# Antibody variants against a RelE/ParE family toxin

The target was a bacterial type II toxin-antitoxin system RelE/ParE family toxin.

Target sequence: MRYRVSEEAEQDLDEIFLYWANRASLEAADRIIDRITERFWLVGEHPNAGKPAGNIARGVKCFPAGKYLIYYRNTRGGTDILHIFHGARDQRRALRAAMKRK

Starting antibody Fv, numbered sequentially along each chain: VH: QVQLVQSGAEVKKPGASVKVSCKASGYTSTNSYMNWMRQAPGQGLEWMGWIDPEDGETKYADKFQGRVTFTLDTSISTAYMELSRLRSDDTAVYYCARLPLSQLYFGYWGQGTLVTVSS VL: DVVMTQSPLSLPVTLGQPASISCRSSQSFERPRYLMMFHWYLQKPGQSPQLLIYKASNRASGVPDRFSGSGSGTDFTLKISRVEAEDVGVYYCMQVLQVPYTFGQGTKLEIK

In silico complex, binder last:
Amino acid sequence: MRYRVSEEAEQDLDEIFLYWANRASLEAADRIIDRITERFWLVGEHPNAGKPAGNIARGVKCFPAGKYLIYYRNTRGGTDILHIFHGARDQRRALRAAMKRK
Amino acid sequence: QVQLVQSGAEVKKPGASVKVSCKASGYTSTNSYMNWMRQAPGQGLEWMGWIDPEDGETKYADKFQGRVTFTLDTSISTAYMELSRLRSDDTAVYYCARLPLSQLYFGYWGQGTLVTVSS
Amino acid sequence: DVVMTQSPLSLPVTLGQPASISCRSSQSFERPRYLMMFHWYLQKPGQSPQLLIYKASNRASGVPDRFSGSGSGTDFTLKISRVEAEDVGVYYCMQVLQVPYTFGQGTKLEIK
């Protein structure tokens, strides 16, 4: 396995899914989630594909998936998917999440 | 701790309207919907709809479409459910409950408001 | 609309004995994320409903470990390994996968 999805990132995906399932449709929510999660393989295979996000936390990179940004970090055991946030509107949430980590 | 405190019991005649309030206090997460459910005496739970406090968008169950209105007064952290053209089968306990998008379940319910519709 | 069908609707149980409640959904929870939208509630006599099991299998805070939830696809089960007097009430399954959100009919657990 080239990547692992953190509990925090799974919660982000659940939140994104519910938002779109309630506002659009189950099918639309599935498509958005699938678009995000298919990029997990990409950043797992190519961990340097994303842009540095050192302003969020040391060693963190971000990679776009539509309106969302996937935040991840390279480790010896592979790529850790840390969070998925809406790009422009969720920068403060990304910073707060990074500050909560040990 | 989040608390939801609802307005008191009401007795109404058929054809009238009722407006139930639900005041939130304590810490609350941002991305959440305020939901309304009801429970007729001796019956199960029925979802009526939700309102998103962020943008005021609503979803109503088809059964209530055209008779129910959800509103918010954010200055006092209070949600309202108004049900019009009351019938005797609208007699029920009405509940508010929050659905945080980060949790996906109803962890906090109001105490319920009995509305009795009788002639 | 997603129809949630519980059985049994009435469940008299002797204290200390196990209990099992089934919930069947008209919508398959075929994707793992859909299970995050399935929950169990307990409504004790005279009280508001309270969360019992969330996301199909997770016990809510303060819920004893004699309660467990399981299931996938269309079939879900709530189990109580040893029924106690405080377990009396009405149990509801619920989905928040699609609007309108729907509950099962409820299962009334009583001590016989």

Nothing was measured in the lab: every structure and outcome was a computer prediction.

## Valine in place of light-chain Ala56

With valine in place of Ala56 in CDR-L2, the mutant was predicted to bind tighter than the starting design, and it became the baseline. Neither residue made steady contact with the target. Elsewhere, light-chain Val99 gained packing against target Asn22 while heavy-chain Tyr33 lost it, an exchange that did not clearly explain the gain.

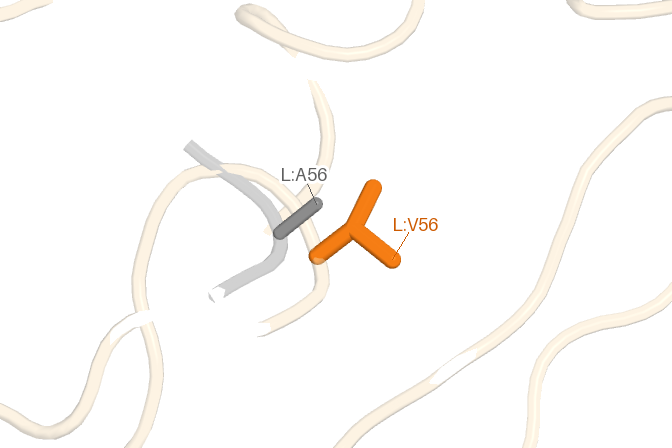
Light-chain Ala56 (gray) and its valine replacement (orange), with no target residue (blue in other close-ups) near enough to draw. Each close-up shows one of several predicted models, with close polar atoms joined by dashes; a bond that most other predictions lack is treated as absent in the text.

## Isoleucine in place of light-chain Gln98

The mutant with isoleucine in place of Gln98 in CDR-L3 performed worse than the baseline in the predictions. Both side chains rested against target Leu26, so the more hydrophobic one found no new partner. Heavy-chain Tyr33 lost its hydrogen bond to target Arg23, which may have contributed.

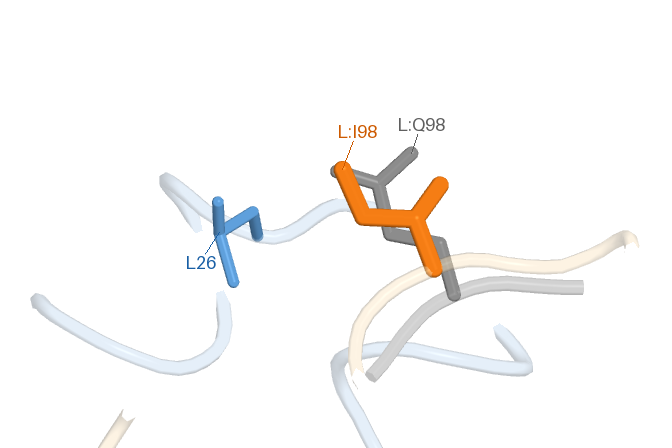
Isoleucine in place of light-chain Gln98, with target Leu26.

## Tyrosine in place of light-chain Arg33

Predicted affinity fell far below the baseline with tyrosine in place of Arg33 in CDR-L1. Arginine had formed salt bridges with target Glu10 and Asp14 while lying against target Leu13 and Phe17. The mutant could not be placed on the target with confidence, so a poor fit of the rigid ring was only a possible explanation.

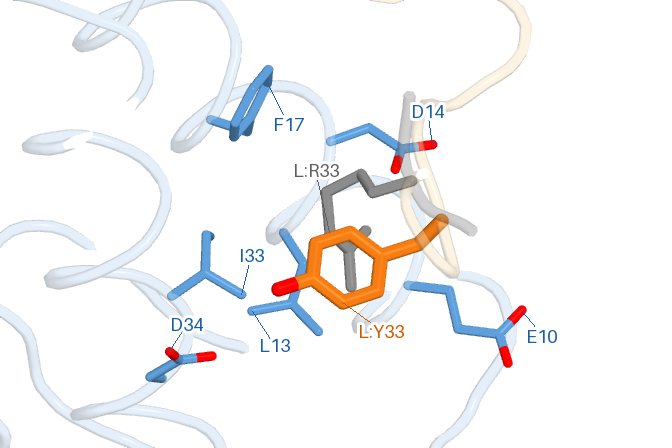
Tyrosine in place of light-chain Arg33, with target Glu10, Leu13, Asp14, Phe17, Ile33 and Asp34.

## Tryptophan in place of heavy-chain Lys59

Introduced into the baseline, tryptophan in place of Lys59 in CDR-H2 produced no net change in predicted binding. Lysine had only grazed target Asn22 and Arg23, and tryptophan merely brushed the former. The position appeared too peripheral for its charge or bulk to matter much, and the edit was not kept.

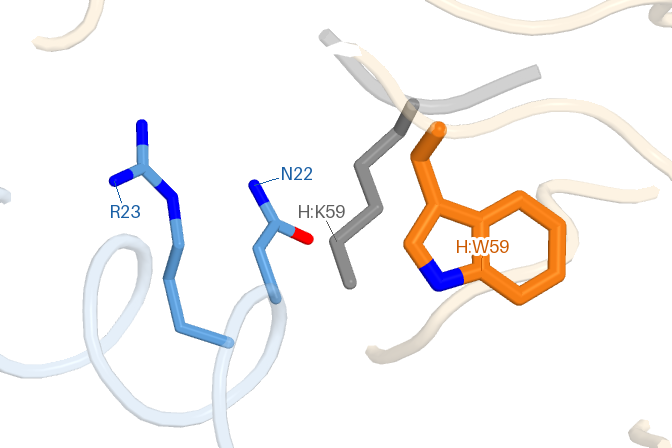
Tryptophan in place of heavy-chain Lys59, with target Asn22 and Arg23.

## Isoleucine in place of light-chain Met37

With isoleucine in place of Met37 in CDR-L1, the mutant was expected to bind more weakly than the baseline. Methionine had leaned on target Phe17, whereas isoleucine only skimmed target Leu18. Packing also disappeared between heavy-chain Leu104 and target Asp14, and between light-chain Val99 and target Asn22. Isoleucine's branched bulk may have fitted this spot poorly.

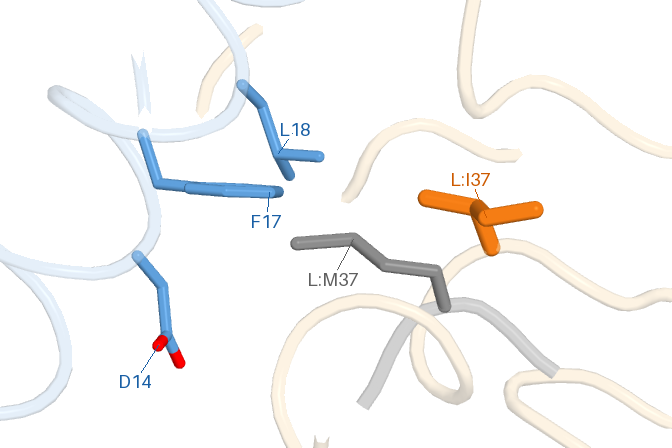
Isoleucine in place of light-chain Met37, with target Asp14, Phe17 and Leu18.

## Tyrosine in place of light-chain Val96

The mutant carrying tyrosine in place of Val96 in CDR-L3 was predicted to perform worse than the baseline. Tyrosine settled against target Leu18, which valine had scarcely reached, but heavy-chain Leu104 lost its packing with target Asp14 and Leu18. The ring may have won its contact by crowding the heavy chain.

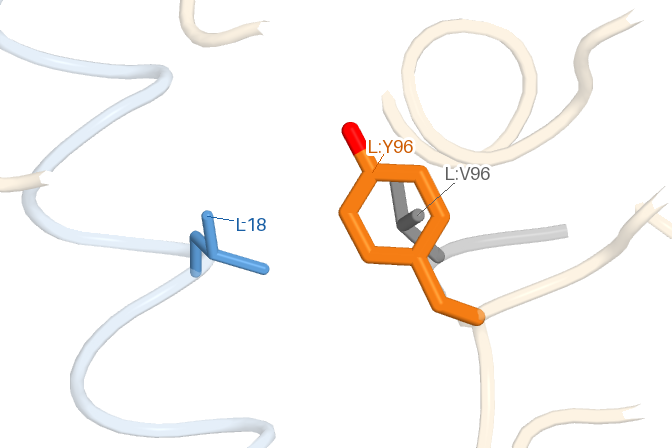
Tyrosine in place of light-chain Val96, with target Leu18.

## Arginine in place of light-chain Tyr34

Computed affinity decreased from the baseline with arginine in place of Tyr34 in CDR-L1. Tyrosine had covered target Phe17, Leu26 and Asp30 and hydrogen-bonded to that aspartate. Arginine kept the hydrophobic partners and formed a salt bridge with the aspartate, but no longer packed against it. Complementary charge apparently could not replace the fit of the ring and its hydroxyl.

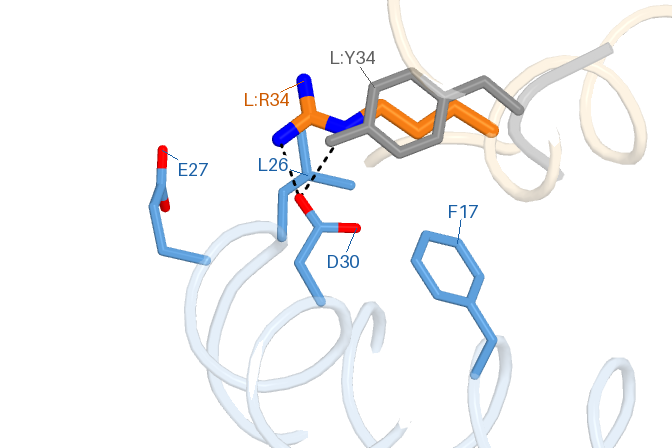
Arginine in place of light-chain Tyr34, with target Phe17, Leu26, Glu27 and Asp30.

## Glutamine in place of heavy-chain Trp50

Glutamine in place of Trp50 in CDR-H2 left modelled binding about where it was, and the baseline stood. Tryptophan had lain against target Asn22, and glutamine hydrogen-bonded to it instead. Amide side chains pair readily, so the polar contact may have offset the lost aromatic surface.

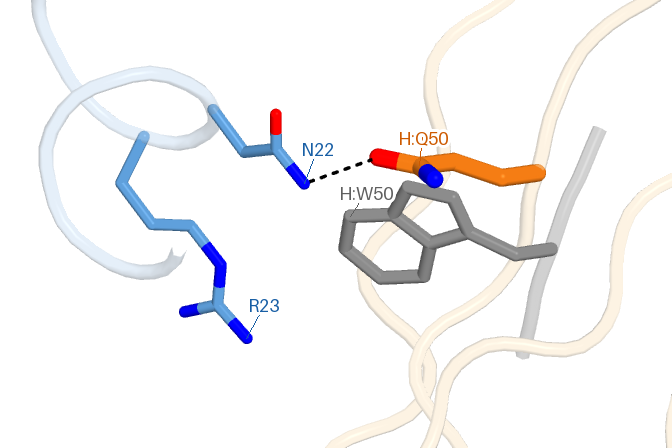
Glutamine in place of heavy-chain Trp50, with target Asn22 and Arg23.

## Tryptophan in place of heavy-chain Leu99

With tryptophan in place of Leu99 in CDR-H3, the mutant was predicted to bind more weakly than the baseline. Leucine had just reached target Leu18, while tryptophan found no steady partner. Light-chain Leu97, Gln98 and Val99 lost packing with target Phe17, Leu26 and Asn22, respectively, suggesting that the large ring disturbed CDR-L3.

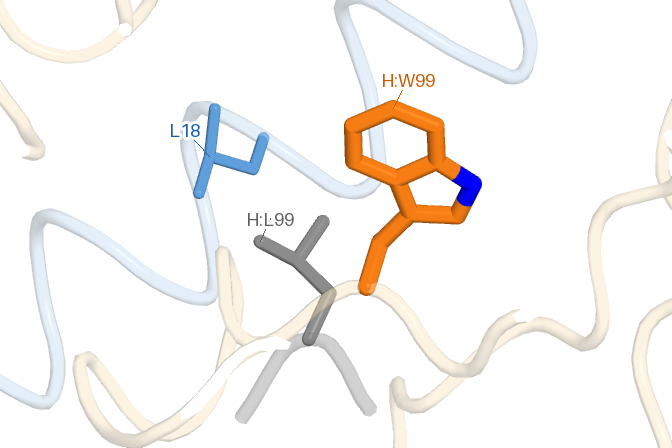
Tryptophan in place of heavy-chain Leu99, with target Leu18.

## Glycine in place of heavy-chain Leu104

The mutant with glycine in place of Leu104 in CDR-H3 outperformed the baseline in the predictions and was carried forward. Leucine had pressed against target Asp14 and Leu18, whereas glycine hardly met the latter. Packing appeared elsewhere: heavy-chain Tyr33 with target Asn22, heavy-chain Leu101 with target Tyr19, and light-chain Met36 with target Asp14. Removing the side chain may have let the surrounding loops settle closer.

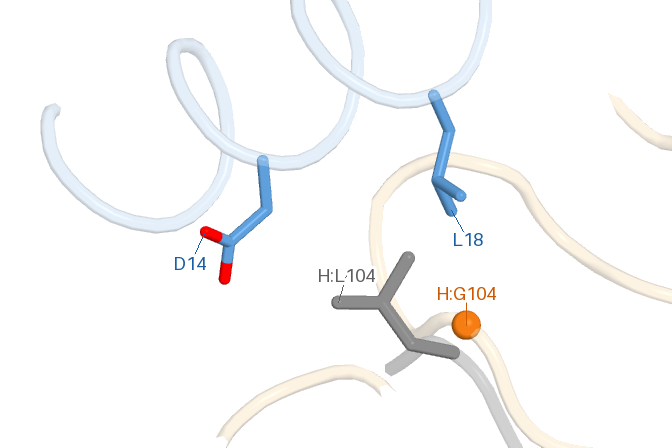
Glycine in place of heavy-chain Leu104, with target Asp14 and Leu18.

## Methionine in place of light-chain Arg33

Relative to the new baseline, predicted affinity was maintained with methionine in place of Arg33, and the edit was not adopted. Methionine gave up the salt bridges to target Glu10 and Asp14, but stayed against target Leu13 and Phe17 and reached target Ile33. Together with the tyrosine result, this suggested that a long, flexible side chain mattered more here than charge.

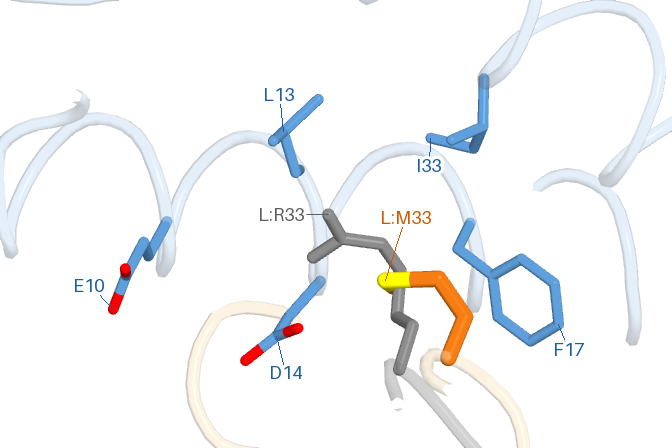
Methionine in place of light-chain Arg33, with target Glu10, Leu13, Asp14, Phe17 and Ile33.

## Lysine in place of light-chain Tyr34

Introduced into the baseline, lysine in place of Tyr34 produced a loss in predicted binding. Lysine held none of tyrosine's contacts with target Phe17, Leu26 and Asp30. Light-chain Leu35 came against target Asp14 and Phe17, while light-chain Arg31 lost its salt bridge to target Asp34, suggesting a shifted loop. As with arginine, a flexible cation seemed a poor substitute for the ring.

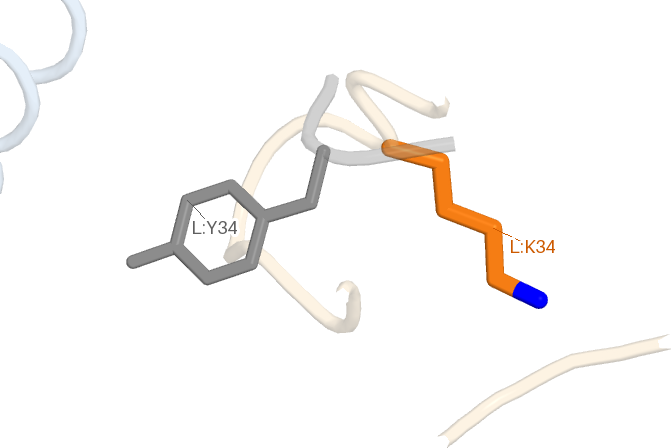
Lysine in place of light-chain Tyr34, with the old binder laid onto the new pose and no target residue near enough to draw.

## Methionine in place of heavy-chain Gly104

With methionine in place of Gly104, the mutant was computed to bind more weakly than the baseline. Methionine restored packing against target Leu18, but heavy-chain Asn31 and Leu101 lost theirs with target Glu15 and Tyr19, respectively, and light-chain Arg33 lost its salt bridge to target Glu10. As with leucine, bulk here appeared to cost more than its own contact was worth.

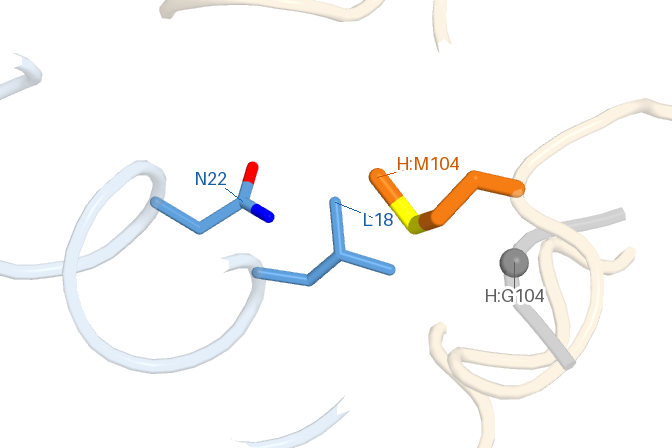
Methionine in place of heavy-chain Gly104, with target Leu18 and Asn22.

## Aspartate in place of light-chain Tyr101

The mutant with aspartate in place of Tyr101 in CDR-L3 was predicted to perform far worse than the baseline. Tyrosine had both rested against target Asn22 and hydrogen-bonded to it, while the shorter, charged aspartate made no lasting contact. Contacts from other binder residues to target Leu13, Tyr19 and Arg23 were also lost, so the tyrosine may have steadied the wider interface.

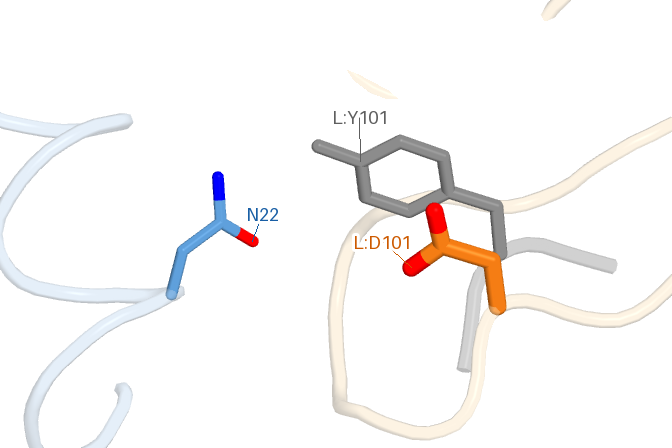
Aspartate in place of light-chain Tyr101, with target Asn22.

## Lysine in place of light-chain Arg31

Modelled affinity held at about the baseline level with lysine in place of Arg31 in CDR-L1, and arginine was retained. Lysine preserved the packing and salt bridge with target Asp30 but not the bridge to target Asp34. A positive charge beside target Asp30 appeared sufficient.

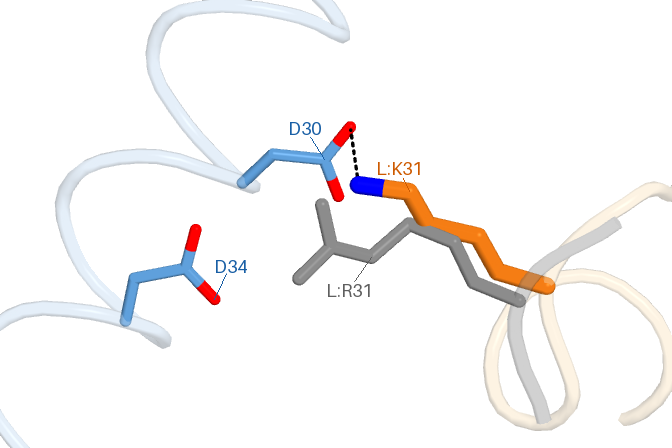
Lysine in place of light-chain Arg31, with target Asp30 and Asp34.

## Lysine in place of heavy-chain Ser102

Lysine in place of Ser102 in CDR-H3 brought no net change in predicted binding, leaving the baseline as it was. Serine had only brushed target Gln11, Asp14 and Glu15. Lysine lay along target Gln11 and Glu15 and formed a salt bridge with target Asp12, but also approached target Arg93. Repulsion between these like charges may have cancelled the benefit.

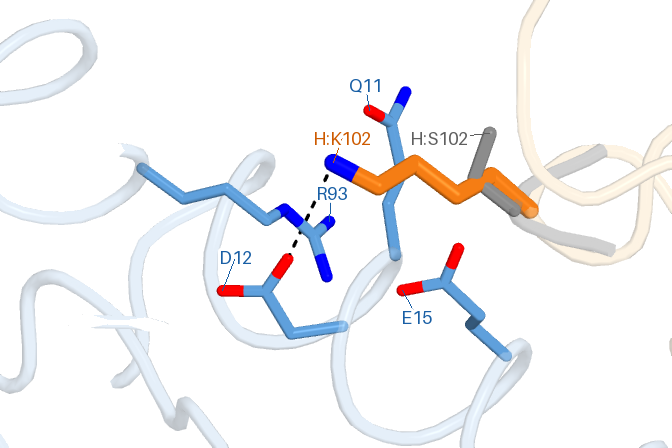
Lysine in place of heavy-chain Ser102, with target Gln11, Asp12, Glu15 and Arg93.

## Threonine in place of light-chain Met37

With threonine in place of Met37, the mutant was predicted to bind tighter than the baseline and replaced it. Methionine had by then packed against target Phe17 and Leu18, both of which threonine only grazed, so direct contacts did not explain the gain. Threonine is branched like isoleucine but smaller and polar, which may have suited the site. However, only threonine was tried alongside heavy-chain Gly104.

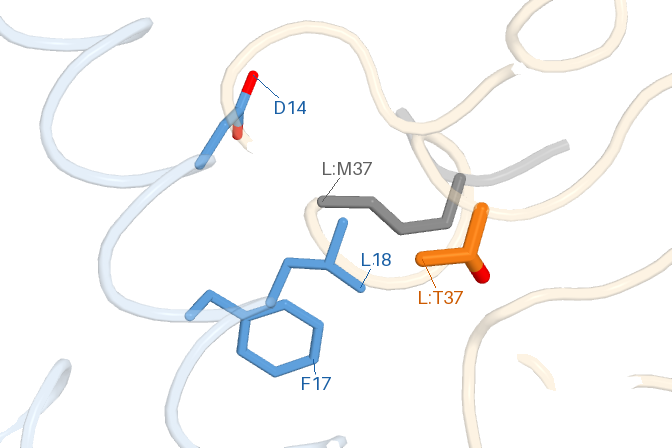
Threonine in place of light-chain Met37, with target Asp14, Phe17 and Leu18.

## Tyrosine in place of heavy-chain Glu54

The mutant with tyrosine in place of Glu54 in CDR-H2 performed on par with the baseline in the predictions and was not kept. Glutamate had no steady target partner in that baseline, and tyrosine scarcely reached target Asp90, consistent with a position at the rim of the interface.

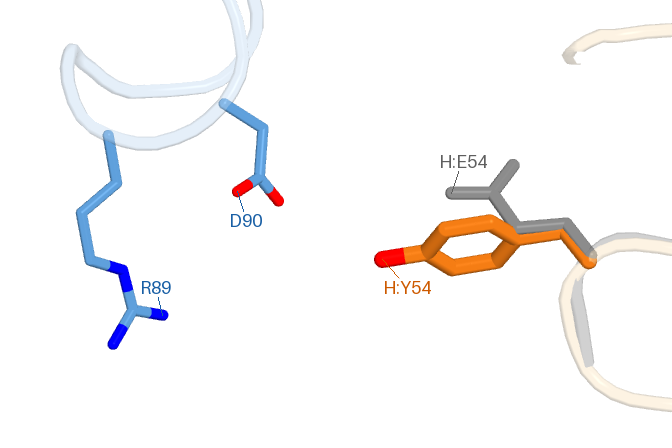
Tyrosine in place of heavy-chain Glu54, with target Arg89 and Asp90.

## The final design and what the target favored

The best design carried valine in place of light-chain Ala56, glycine in place of heavy-chain Leu104 and threonine in place of light-chain Met37. It was predicted to bind far better than the start, with a confidently modelled interface.

Final sequence: VH: QVQLVQSGAEVKKPGASVKVSCKASGYTSTNSYMNWMRQAPGQGLEWMGWIDPEDGETKYADKFQGRVTFTLDTSISTAYMELSRLRSDDTAVYYCARLPLSQGYFGYWGQGTLVTVSS VL: DVVMTQSPLSLPVTLGQPASISCRSSQSFERPRYLMTFHWYLQKPGQSPQLLIYKVSNRASGVPDRFSGSGSGTDFTLKISRVEAEDVGVYYCMQVLQVPYTFGQGTKLEIK

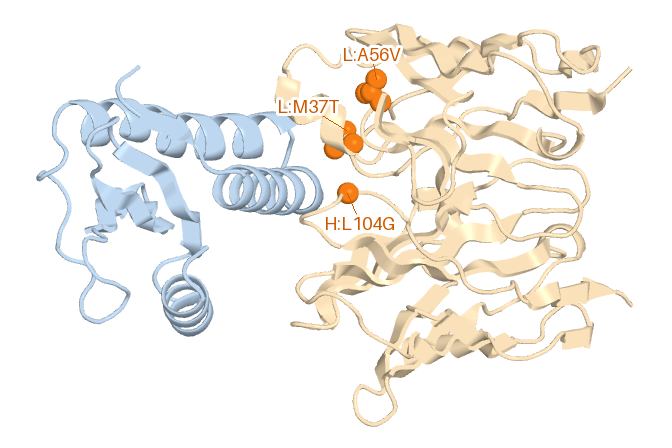
The final complex, with the target pale blue, the binder pale orange and the side chains that differ from the start as orange spheres.

The predictions favored a binder that covered the target's helical hydrophobic patch at Phe17, Leu18 and Leu26 and matched the polar residues around it. The clearest preferences were for light-chain Tyr34, against target Phe17, Leu26 and Asp30, and light-chain Tyr101, against target Asn22, each combining ring packing with a hydrogen bond. Light-chain position 33 suited a long, flexible arginine or methionine, and light-chain position 31 accepted either arginine or lysine.

Heavy-chain Leu101 and light-chain Leu97 supplied further hydrophobic cover, while heavy-chain Asp52 and Asp55 paired with target Arg23, and light-chain Lys55 with target Asp14. None of these was varied, so their importance was inferred from the structures alone.

The predictions also favored glycine at heavy-chain position 104, threonine at light-chain position 37 and, for no evident reason, valine at light-chain position 56. They disfavored the charged replacements tried for light-chain Tyr34 and Tyr101, isoleucine at light-chain positions 37 and 98, and large rings at light-chain positions 33 and 96 or heavy-chain position 99. Around target Leu18 in particular, leaving room was predicted to serve better than adding bulk.